# Tuning a minibinder against an archaeal SRPBCC protein

The surface this binder covers has two contrasting parts. One is a helical stretch rich in greasy side chains. The other is a patch of loops and strands where acidic and basic residues crowd around an exposed tryptophan. Both belong to an archaeal SRPBCC family protein, shown here in what may be a single domain.

Target sequence: MASFKVFGAPLKIRYSGFFDWGGLYRLVWDWLQKRQFRVHEKRYKDKPDTPLGSEIEVDVTGEREVTEYYKYKVAVSYHLWESKEVPVIIKGKQGRRMRGRIHISIEGEVITDWQGRFKKNGLYKAMGEFLDKVILKYDRNIKYIDPLDKDLHRLEAEIKKFLKMETQASSVG

Starting minibinder, 81 residues: DEPPSLGEVELMARFFRKVLPLVARLERGDYSARDELLEAIREFFKEVDRQFPDYEPPYDPDMSEEDREYARRLRREHREQ

Predicted starting complex, target first:
Amino acid sequence: MASFKVFGAPLKIRYSGFFDWGGLYRLVWDWLQKRQFRVHEKRYKDKPDTPLGSEIEVDVTGEREVTEYYKYKVAVSYHLWESKEVPVIIKGKQGRRMRGRIHISIEGEVITDWQGRFKKNGLYKAMGEFLDKVILKYDRNIKYIDPLDKDLHRLEAEIKKFLKMETQASSVG
Amino acid sequence: DEPPSLGEVELMARFFRKVLPLVARLERGDYSARDELLEAIREFFKEVDRQFPDYEPPYDPDMSEEDREYARRLRREHREQ
């Protein structure tokens, strides 16, 4: 089993202001589920109130076996700083939004030999390494890495759009 | 730890003889070879499962239970054909 990162550095989104945190979380979760990933919340940390607000850390992963050899893995990490839920006016109605600072990180991986078929002994391991590094290099990049790269950039754009709409819809409090 | 049998070595050699021309085709821009390469890997797994029905990959504690069950089902299906 070998892992090949889609990005040299994670895609990053930073936002400060008012946002629908629950809506954002569901947007990403639903985006992954619609593309047939198995989605798990891997980590949730809530550091209770400081004078400036809470610090929240959430890690979400999606996994999808694409073939008998290739698997996709996506990781979306959220980090909220100085965050507090506040009442706001949304299109003339009272609602609630998170006010704070959020950092979102998106990573993608293509995993080879997810079944572990080439782990039996030294010969199998050598065969698997040669397969990954020499034989499958172009196939992996073009058919698996590049399409996942494009899909994750679409997710990034959806998140940015969601946060931009929150800015336009919210009344400043 | 256990050396491969002669049958395993022959199967591996046959697999690489099949896939190396596909790599050459891909390098020349014949992208139809991509699906053939995936199929060659799939057929190799089928041949391993049929010829060596007691073979199982080593236990991997980092592999999810869902993946372990899916992998076992694939091996079973290959053996039943």
């Amino acid at each position: 089993m070998a892992s090949f990162k889609v990005f040299g550095a994670p895609l990053k989104i930073r936002y400060s202001g008012f946002f629908d945190w629950g809506g954002l979380y569901r947007l990403v979760w639903d985006w992954l589920q619609k593309r047939q990933f198995r989605v798990h919340e891997k980590r949730y940390k809530d550091k209770p109130d400081t004078p400036l607000g809470s610090e929240i850390e959430v890690d979400v992963t999606g996994e999808r076996e694409v073939t008998e050899y290739y698997k996709y893995k996506v990781a979306v990490s959220y980090h909220l700083w100085e965050s507090k839920e506040v009442p706001v006016i949304i299109k003339g109605k009272q609602g609630r939004r998170m006010r704070g600072r959020i950092h979102i990180s998106i990573e993608g991986e293509v995993i080879t030999d997810w079944q572990g078929r080439f782990k039996k002994n030294g010969l199998y391991k050598a065969m698997g390494e040669f397969l990954d590094k020499v034989i499958l290099k172009y196939d992996r990049n073009i058919k698996y890495i590049d399409p996942l790269d494009k899909d994750l950039h679409r997710l990034e754009a959806e998140i940015k759009k969601f946060l931009k709409m929150e800015t336009q819809a919210s009344s400043v409090g | 730890d256990e050396p491969p049998s002669l049958g395993e070595v022959e199967l591996m050699a046959r697999f690489f003889r099949k896939v190396l021309p596909l790599v050459a085709r891909l390098e020349r821009g014949d992208y139809s070879a991509r699906d053939e390469l995936l199929e060659a890997i799939r057929e190799f797994f089928k041949e391993v499962d049929r010829q060596f029905p007691d073979y199982e990959p080593p236990y991997d504690p980092d592999m999810s239970e869902e993946d372990r069950e899916y992998a076992r089902r694939l091996r079973r299906e290959h053996r039943e054909q």

The binder's first two helices lie against the target's helical stretch and neighboring loops. A long loop then leads to helix 3, which sits by target Trp114. Every structure and outcome here is a computed prediction, not a laboratory result.

All mutations are in the binder. Each mutant is made from, and compared with, the best design so far, called the parent.

## 1. E66I

Versus the parent, the E66I mutant is probably an equally good binder. Binder Glu66, in helix 3, lies against target Arg38 and forms a salt bridge with it. Isoleucine keeps the packing but gives up the charge pairing, which suggests that this bridge contributes little. The starting design remains the parent.

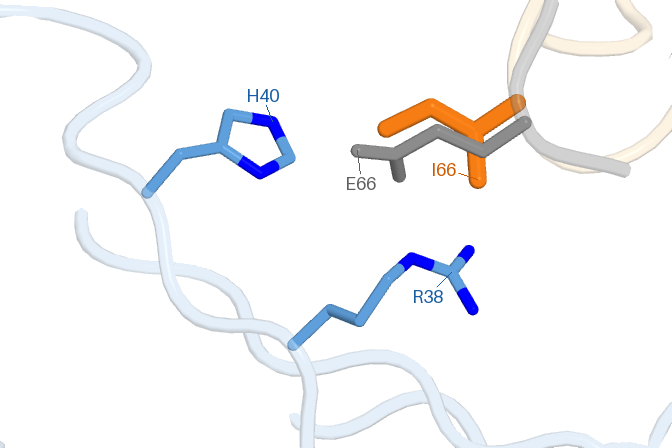
E66I beside target Arg38 and His40, with the old side chain in gray, the new one in orange and target residues in blue. These views use one predicted model apiece and draw its polar contacts as dashes; the discussion ignores those that don't recur across predictions.

## 2. D67S

With D67S, the binder is expected to bind more tightly. Asp67, in helix 3, makes salt bridges with target Arg38 and Lys71, but also brings its negative charge close to target Glu63 and Glu65. Serine hydrogen-bonds to Arg38, Lys71 and Glu65 while staying against target Trp114. A neutral hydroxyl can both donate and accept hydrogen bonds, so it likely suits this mixed cluster without the repulsion. This mutant becomes the parent.

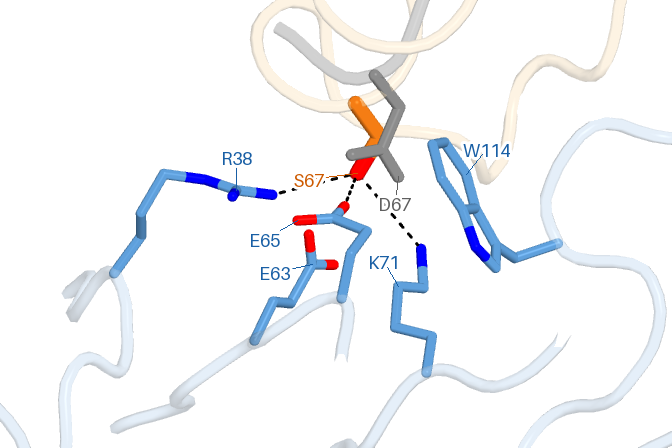
D67S among target Arg38, Glu63, Glu65, Lys71 and Trp114.

## 3. P57S+E66D+A71E

Taken together, P57S+E66D+A71E appear to disfavor binding strongly, and the model cannot place the binder with confidence. In the parent, loop residue Pro57 rests on target Gln115 and Gly116. In helix 3, Glu66 meets target Arg38, and Ala71 meets target Trp114 and Gln115. A floppier loop or a charge forced against the tryptophan could be responsible, but the effects cannot be separated.

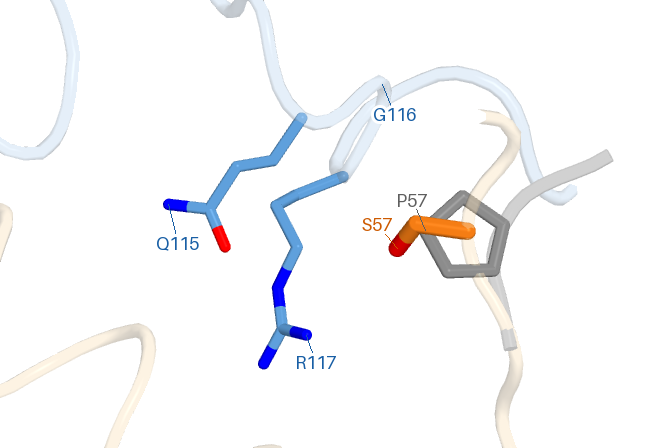
P57S near target Gln115, Gly116 and Arg117.

## 4. F16M+L20Y+F44A

F16M+L20Y+F44A is predicted to make the binder bind much worse. In helix 1, Phe16 covers target Met127 and Phe130, whereas methionine reaches only Met127. Leu20 just grazes Phe130, and tyrosine finds no consistent partner. In helix 2, alanine loses the contacts of Phe44 with target Phe118 and Met127. Removing both rings plausibly hollows out the hydrophobic interface, though no single mutation can be blamed.

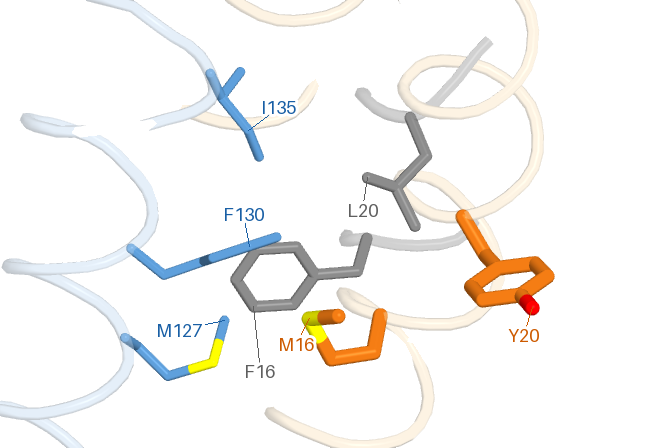
F16M and L20Y with target Met127, Phe130 and Ile135.

## 5. F44M+F45T+M63F

Compared with the parent, the F44M+F45T+M63F mutant is probably a far weaker binder, with no reliable predicted arrangement. The parent's Phe45, next to Phe44 in helix 2, nestles among target Glu68, Tyr69, Arg117 and Phe118, while loop residue Met63 touches target Gln115. Methionine and threonine cannot reproduce the flat faces of the neighboring rings. That is a likely problem, although M63F may also contribute.

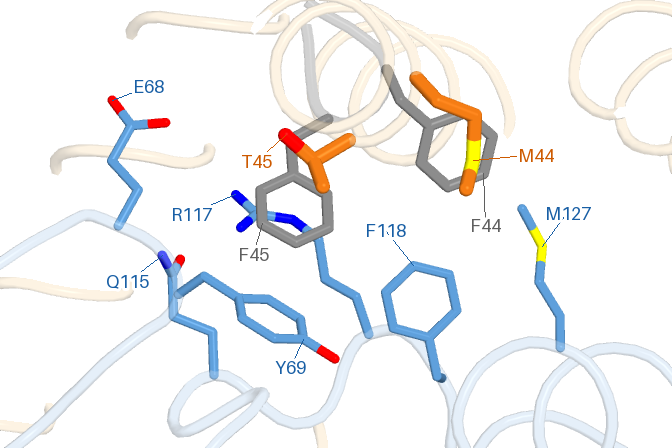
F45T and F44M facing target Glu68, Tyr69, Gln115, Arg117, Phe118 and Met127.

## 6. L74Y

With L74Y, binding is expected to be much less tight. Leu74, in helix 3, fits against target Glu68 and Trp114. Tyrosine keeps Glu68 but loses the tryptophan, and binder Asp49 ends up near the like charge of Glu68. The longer, rigid side chain seems to fit this spot poorly and to disturb contacts beyond it.

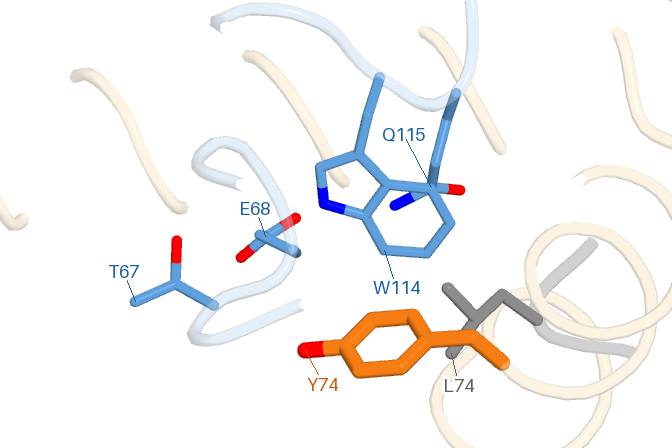
L74Y alongside target Thr67, Glu68, Trp114 and Gln115.

## 7. E8R

On its own, E8R appears to disfavor binding heavily, leaving the model unsure where the binder sits. Glu8, in helix 1, forms a salt bridge with target Lys120 and both hydrogen-bonds to and leans on target Tyr124. Arginine reverses the charge and adds length, so an attraction to the lysine probably turns into repulsion.

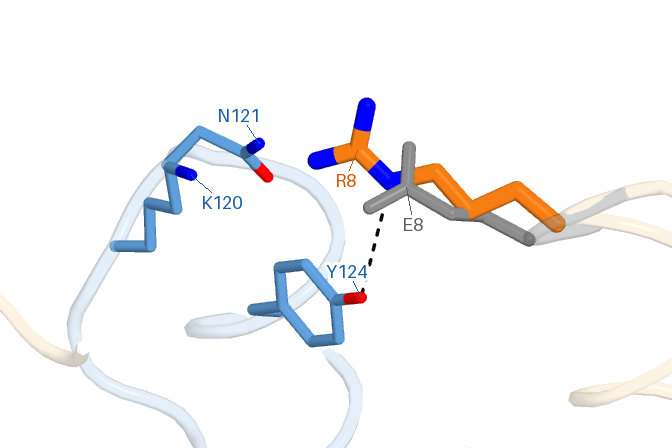
E8R next to target Lys120, Asn121 and Tyr124.

## 8. V9A+F45N+D60E

The prediction for V9A+F45N+D60E is much worse binding, and no dependable complex emerges. The parent's Val9, in helix 1, only brushes target Leu123, and its loop residue Asp60 is similarly marginal at target Met1 and Lys119. Phe45 is far more engaged, making its replacement by a small polar amide the leading suspect, though this mutant cannot prove it.

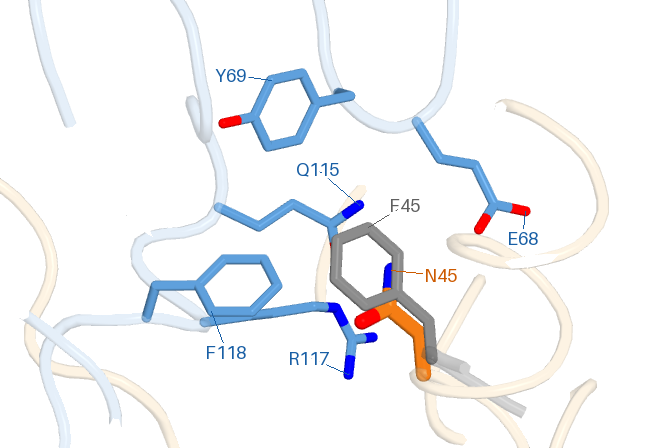
F45N with target Glu68, Tyr69, Gln115, Arg117 and Phe118.

## 9. A71L

Versus the parent, the A71L mutant is probably much the weaker binder. Leucine touches the same target residues as alanine, Trp114 and Gln115, so the local contacts do not explain the result. Farther away, binder Asp35 loses its salt bridge to target Lys143, and binder Ile41 leaves target Tyr69. The added bulk may be nudging the whole binder out of position.

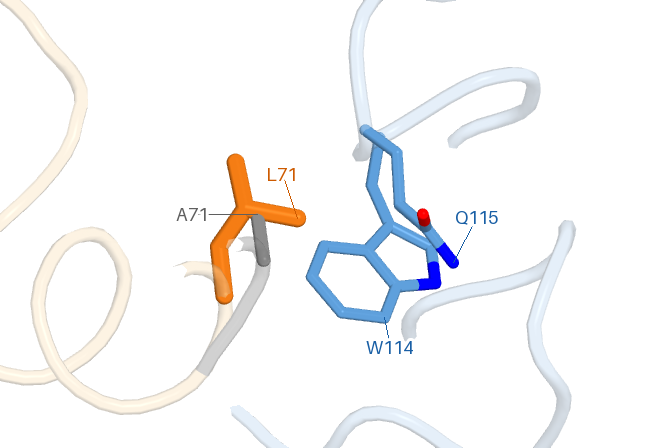
A71L against target Trp114 and Gln115.

## 10. R75K

With R75K, the binder is expected to bind less tightly. Arg75, in helix 3, lies against target Arg117, which lysine hardly reaches. Both side chains are positive, so shape is the likelier cause: arginine's flat guanidinium group can stack on another arginine in a way that lysine's amine cannot.

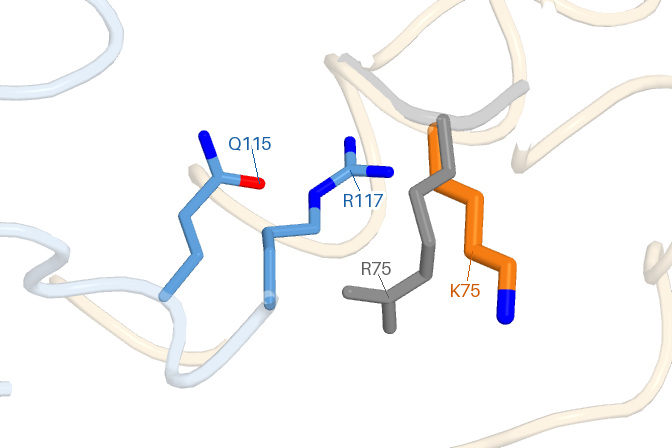
R75K near target Gln115 and Arg117.

## 11. S67E

Taken alone, S67E appears to disfavor binding sharply. Glutamate restores the salt bridges to target Arg38 and Lys71, but gives up serine's hydrogen bond to target Glu65 and its contact with target Trp114. It also returns a negative charge to the neighborhood of target Glu63 and Glu65. Both acids tried here fare worse than serine, suggesting that the bridges do not repay the repulsion.

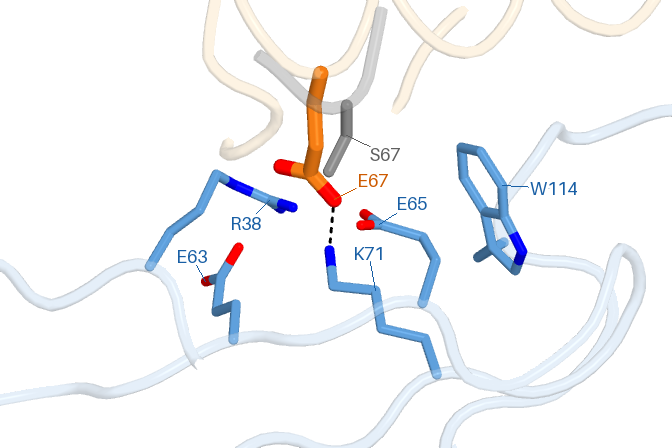
S67E surrounded by target Arg38, Glu63, Glu65, Lys71 and Trp114.

## 12. F45A

F45A is predicted to make the binder bind far worse, and the model settles on no trustworthy complex. Alanine removes the ring that sits among target Glu68, Tyr69, Arg117 and Phe118. This mutant isolates position 45 and points to it as an anchor. Losing that ring could by itself account for mutants 5 and 8.

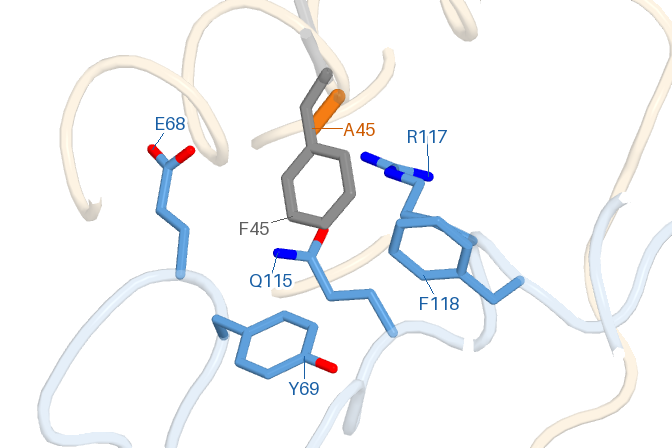
F45A facing target Glu68, Tyr69, Gln115, Arg117 and Phe118.

## 13. F16W+Y55F+S64D

Next to the parent, the F16W+Y55F+S64D mutant is probably a much weaker binder. Trp16 extends the old ring's reach to target Leu131 and Ile135. In the long loop, Phe55 keeps target Lys120 and adds target Arg117. Asp64 trades serine's hydrogen bond to target Glu63 for a salt bridge with target Arg38, close to the like charges of Glu63 and Glu65. That echoes the acids at position 67, but crowding by tryptophan could matter too.

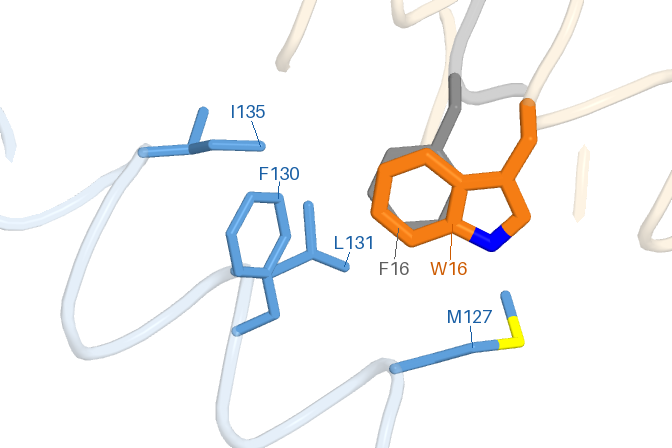
F16W with target Met127, Phe130, Leu131 and Ile135.

## 14. E8D+R34F+L38I

With E8D+R34F+L38I, the binder is expected to bind more tightly. Asp8 keeps glutamate's links to target Lys120 and Tyr124 and adds a hydrogen bond to target Asn121. In helix 2, Phe34 retains arginine's contacts with target Asp139 and Lys143, reaches target Ile142, and removes a positive charge from beside the lysine. Ile38 touches target Thr67, where leucine touched target Tyr70. The credit belongs to the set, and this mutant becomes the parent.

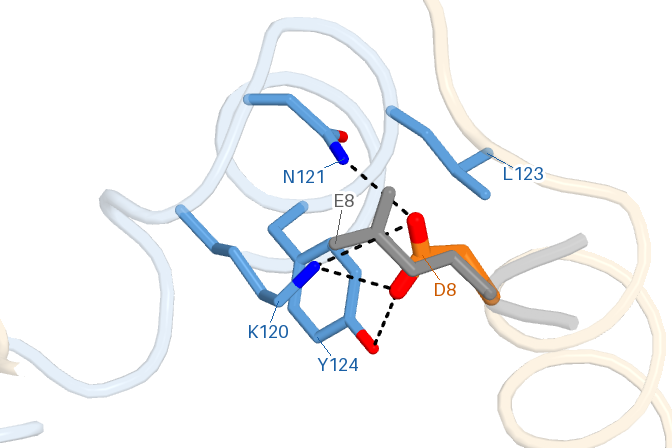
E8D beside target Lys120, Asn121, Leu123 and Tyr124.

## 15. V48D

By itself, V48D appears to be binding-neutral. Val48, in helix 2, scarcely meets target Arg117 and Tyr124. Aspartate forms salt bridges with target Arg117 and Lys120 and a hydrogen bond to Tyr124, while binder Tyr55 loses its hydrogen bond to the Lys120 backbone. That loss, and the cost of stripping water from a charge, may cancel the gains. The parent is kept.

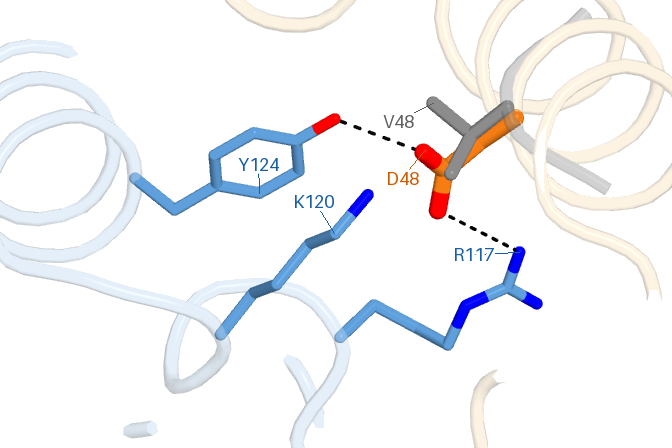
V48D among target Arg117, Lys120 and Tyr124.

## 16. M12L+F34M+Y55I

M12L+F34M+Y55I makes the binder much worse in the prediction. In helix 1, Leu12 holds target Tyr124 and Met127 but swaps target Phe118 for Leu123. Met34 keeps target Asp139 and loses Ile142 and Lys143. Ile55 shifts to target Gly116 and Arg117, abandoning tyrosine's packing and backbone hydrogen bond at target Lys120. Any of these changes could contribute.

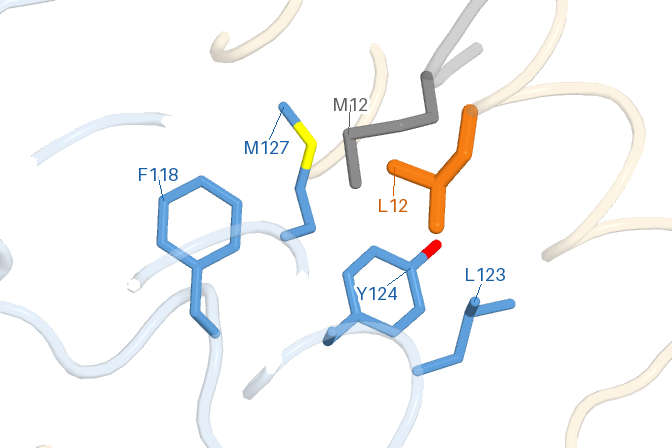
M12L with target Phe118, Leu123, Tyr124 and Met127.

## 17. V48L+Y70F+L74W

Versus the parent, the V48L+Y70F+L74W mutant is probably far weaker. Leu48 settles onto target Arg117 and Tyr124, Phe70 preserves tyrosine's contacts with target Glu65 and Trp114, and Trp74 adds target Thr67 to leucine's partners. None of this explains the drop, but binder Phe15 and Phe16 both leave target Leu131. As with L74Y, a large ring at position 74 may shift the binder, though here it is not tested alone.

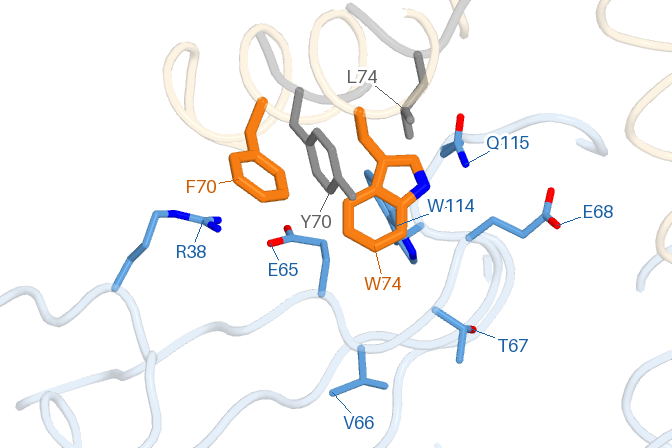
L74W and Y70F near target Arg38, Glu65, Val66, Thr67, Glu68, Trp114 and Gln115.

## 18. F34W+R42Y+V48W

With F34W+R42Y+V48W, binding is expected to be less tight. All three sit in helix 2. Trp34 leaves target Asp139, Ile142 and Lys143 for Tyr138. Tyr42 gives up arginine's salt bridge to target Glu68, but packs along target Thr67 to Tyr69 and hydrogen-bonds to Thr67. Trp48 presses on target Arg117, Lys120 and Tyr124. Together, the larger rings seem to rearrange the interface without improving it.

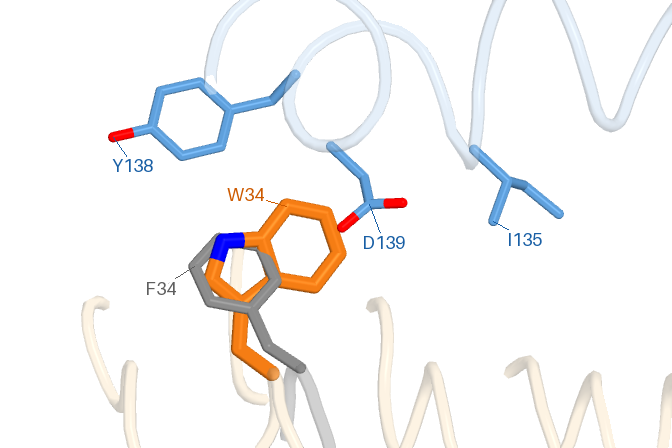
F34W with target Ile135, Tyr138 and Asp139, the old binder superimposed on the new pose.

## The resulting design

The best design overall is mutant 14, which carries E8D+R34F+L38I+D67S. It is predicted to bind far better than the starting design, and its interface is modelled with confidence.

Final sequence: DEPPSLGDVELMARFFRKVLPLVARLERGDYSAFDELIEAIREFFKEVDRQFPDYEPPYDPDMSEESREYARRLRREHREQ

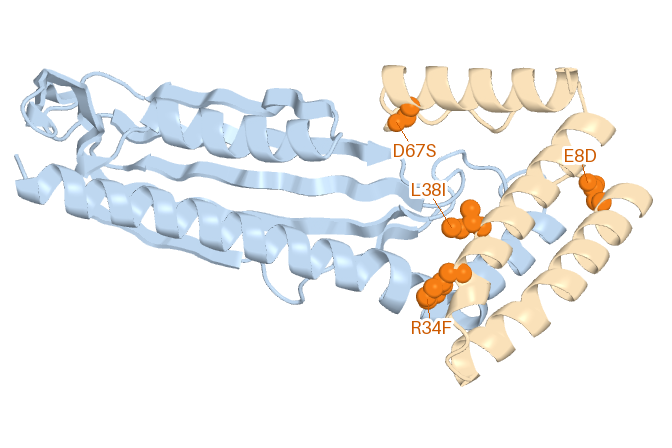
The whole final complex, with the target in pale blue, the binder in pale orange and the side chains that differ from the start as orange spheres.

## What this target wants from a binder

The predictions favor an aromatic anchor at binder position 45, set among target Glu68, Tyr69, Arg117 and Phe118. Binder Met12, Phe15, Phe16 and Phe44 extend the hydrophobic contact over target Phe118, Tyr124, Met127, Phe130 and Leu131, although none is tested alone. Phe34 and Ile38 are favored as part of a set with Asp8.

Among polar positions, the predictions favor an acid at binder position 8, facing target Lys120, and a small neutral hydrogen-bonder at 67, where target acids and bases mingle. Arginine is preferred to lysine at 75. Around target Trp114, the modest alanine at 71 and leucine at 74 fare best.

The changes to avoid, on these predictions, are shrinking Phe45, putting arginine at 8 or an acid at 67, and adding bulk at 71 or 74. Salt bridges are a poor guide on their own: removing the bridge at 66 or adding bridges at 48 leaves predicted binding about the same, so each charge is best judged against all of its neighbors.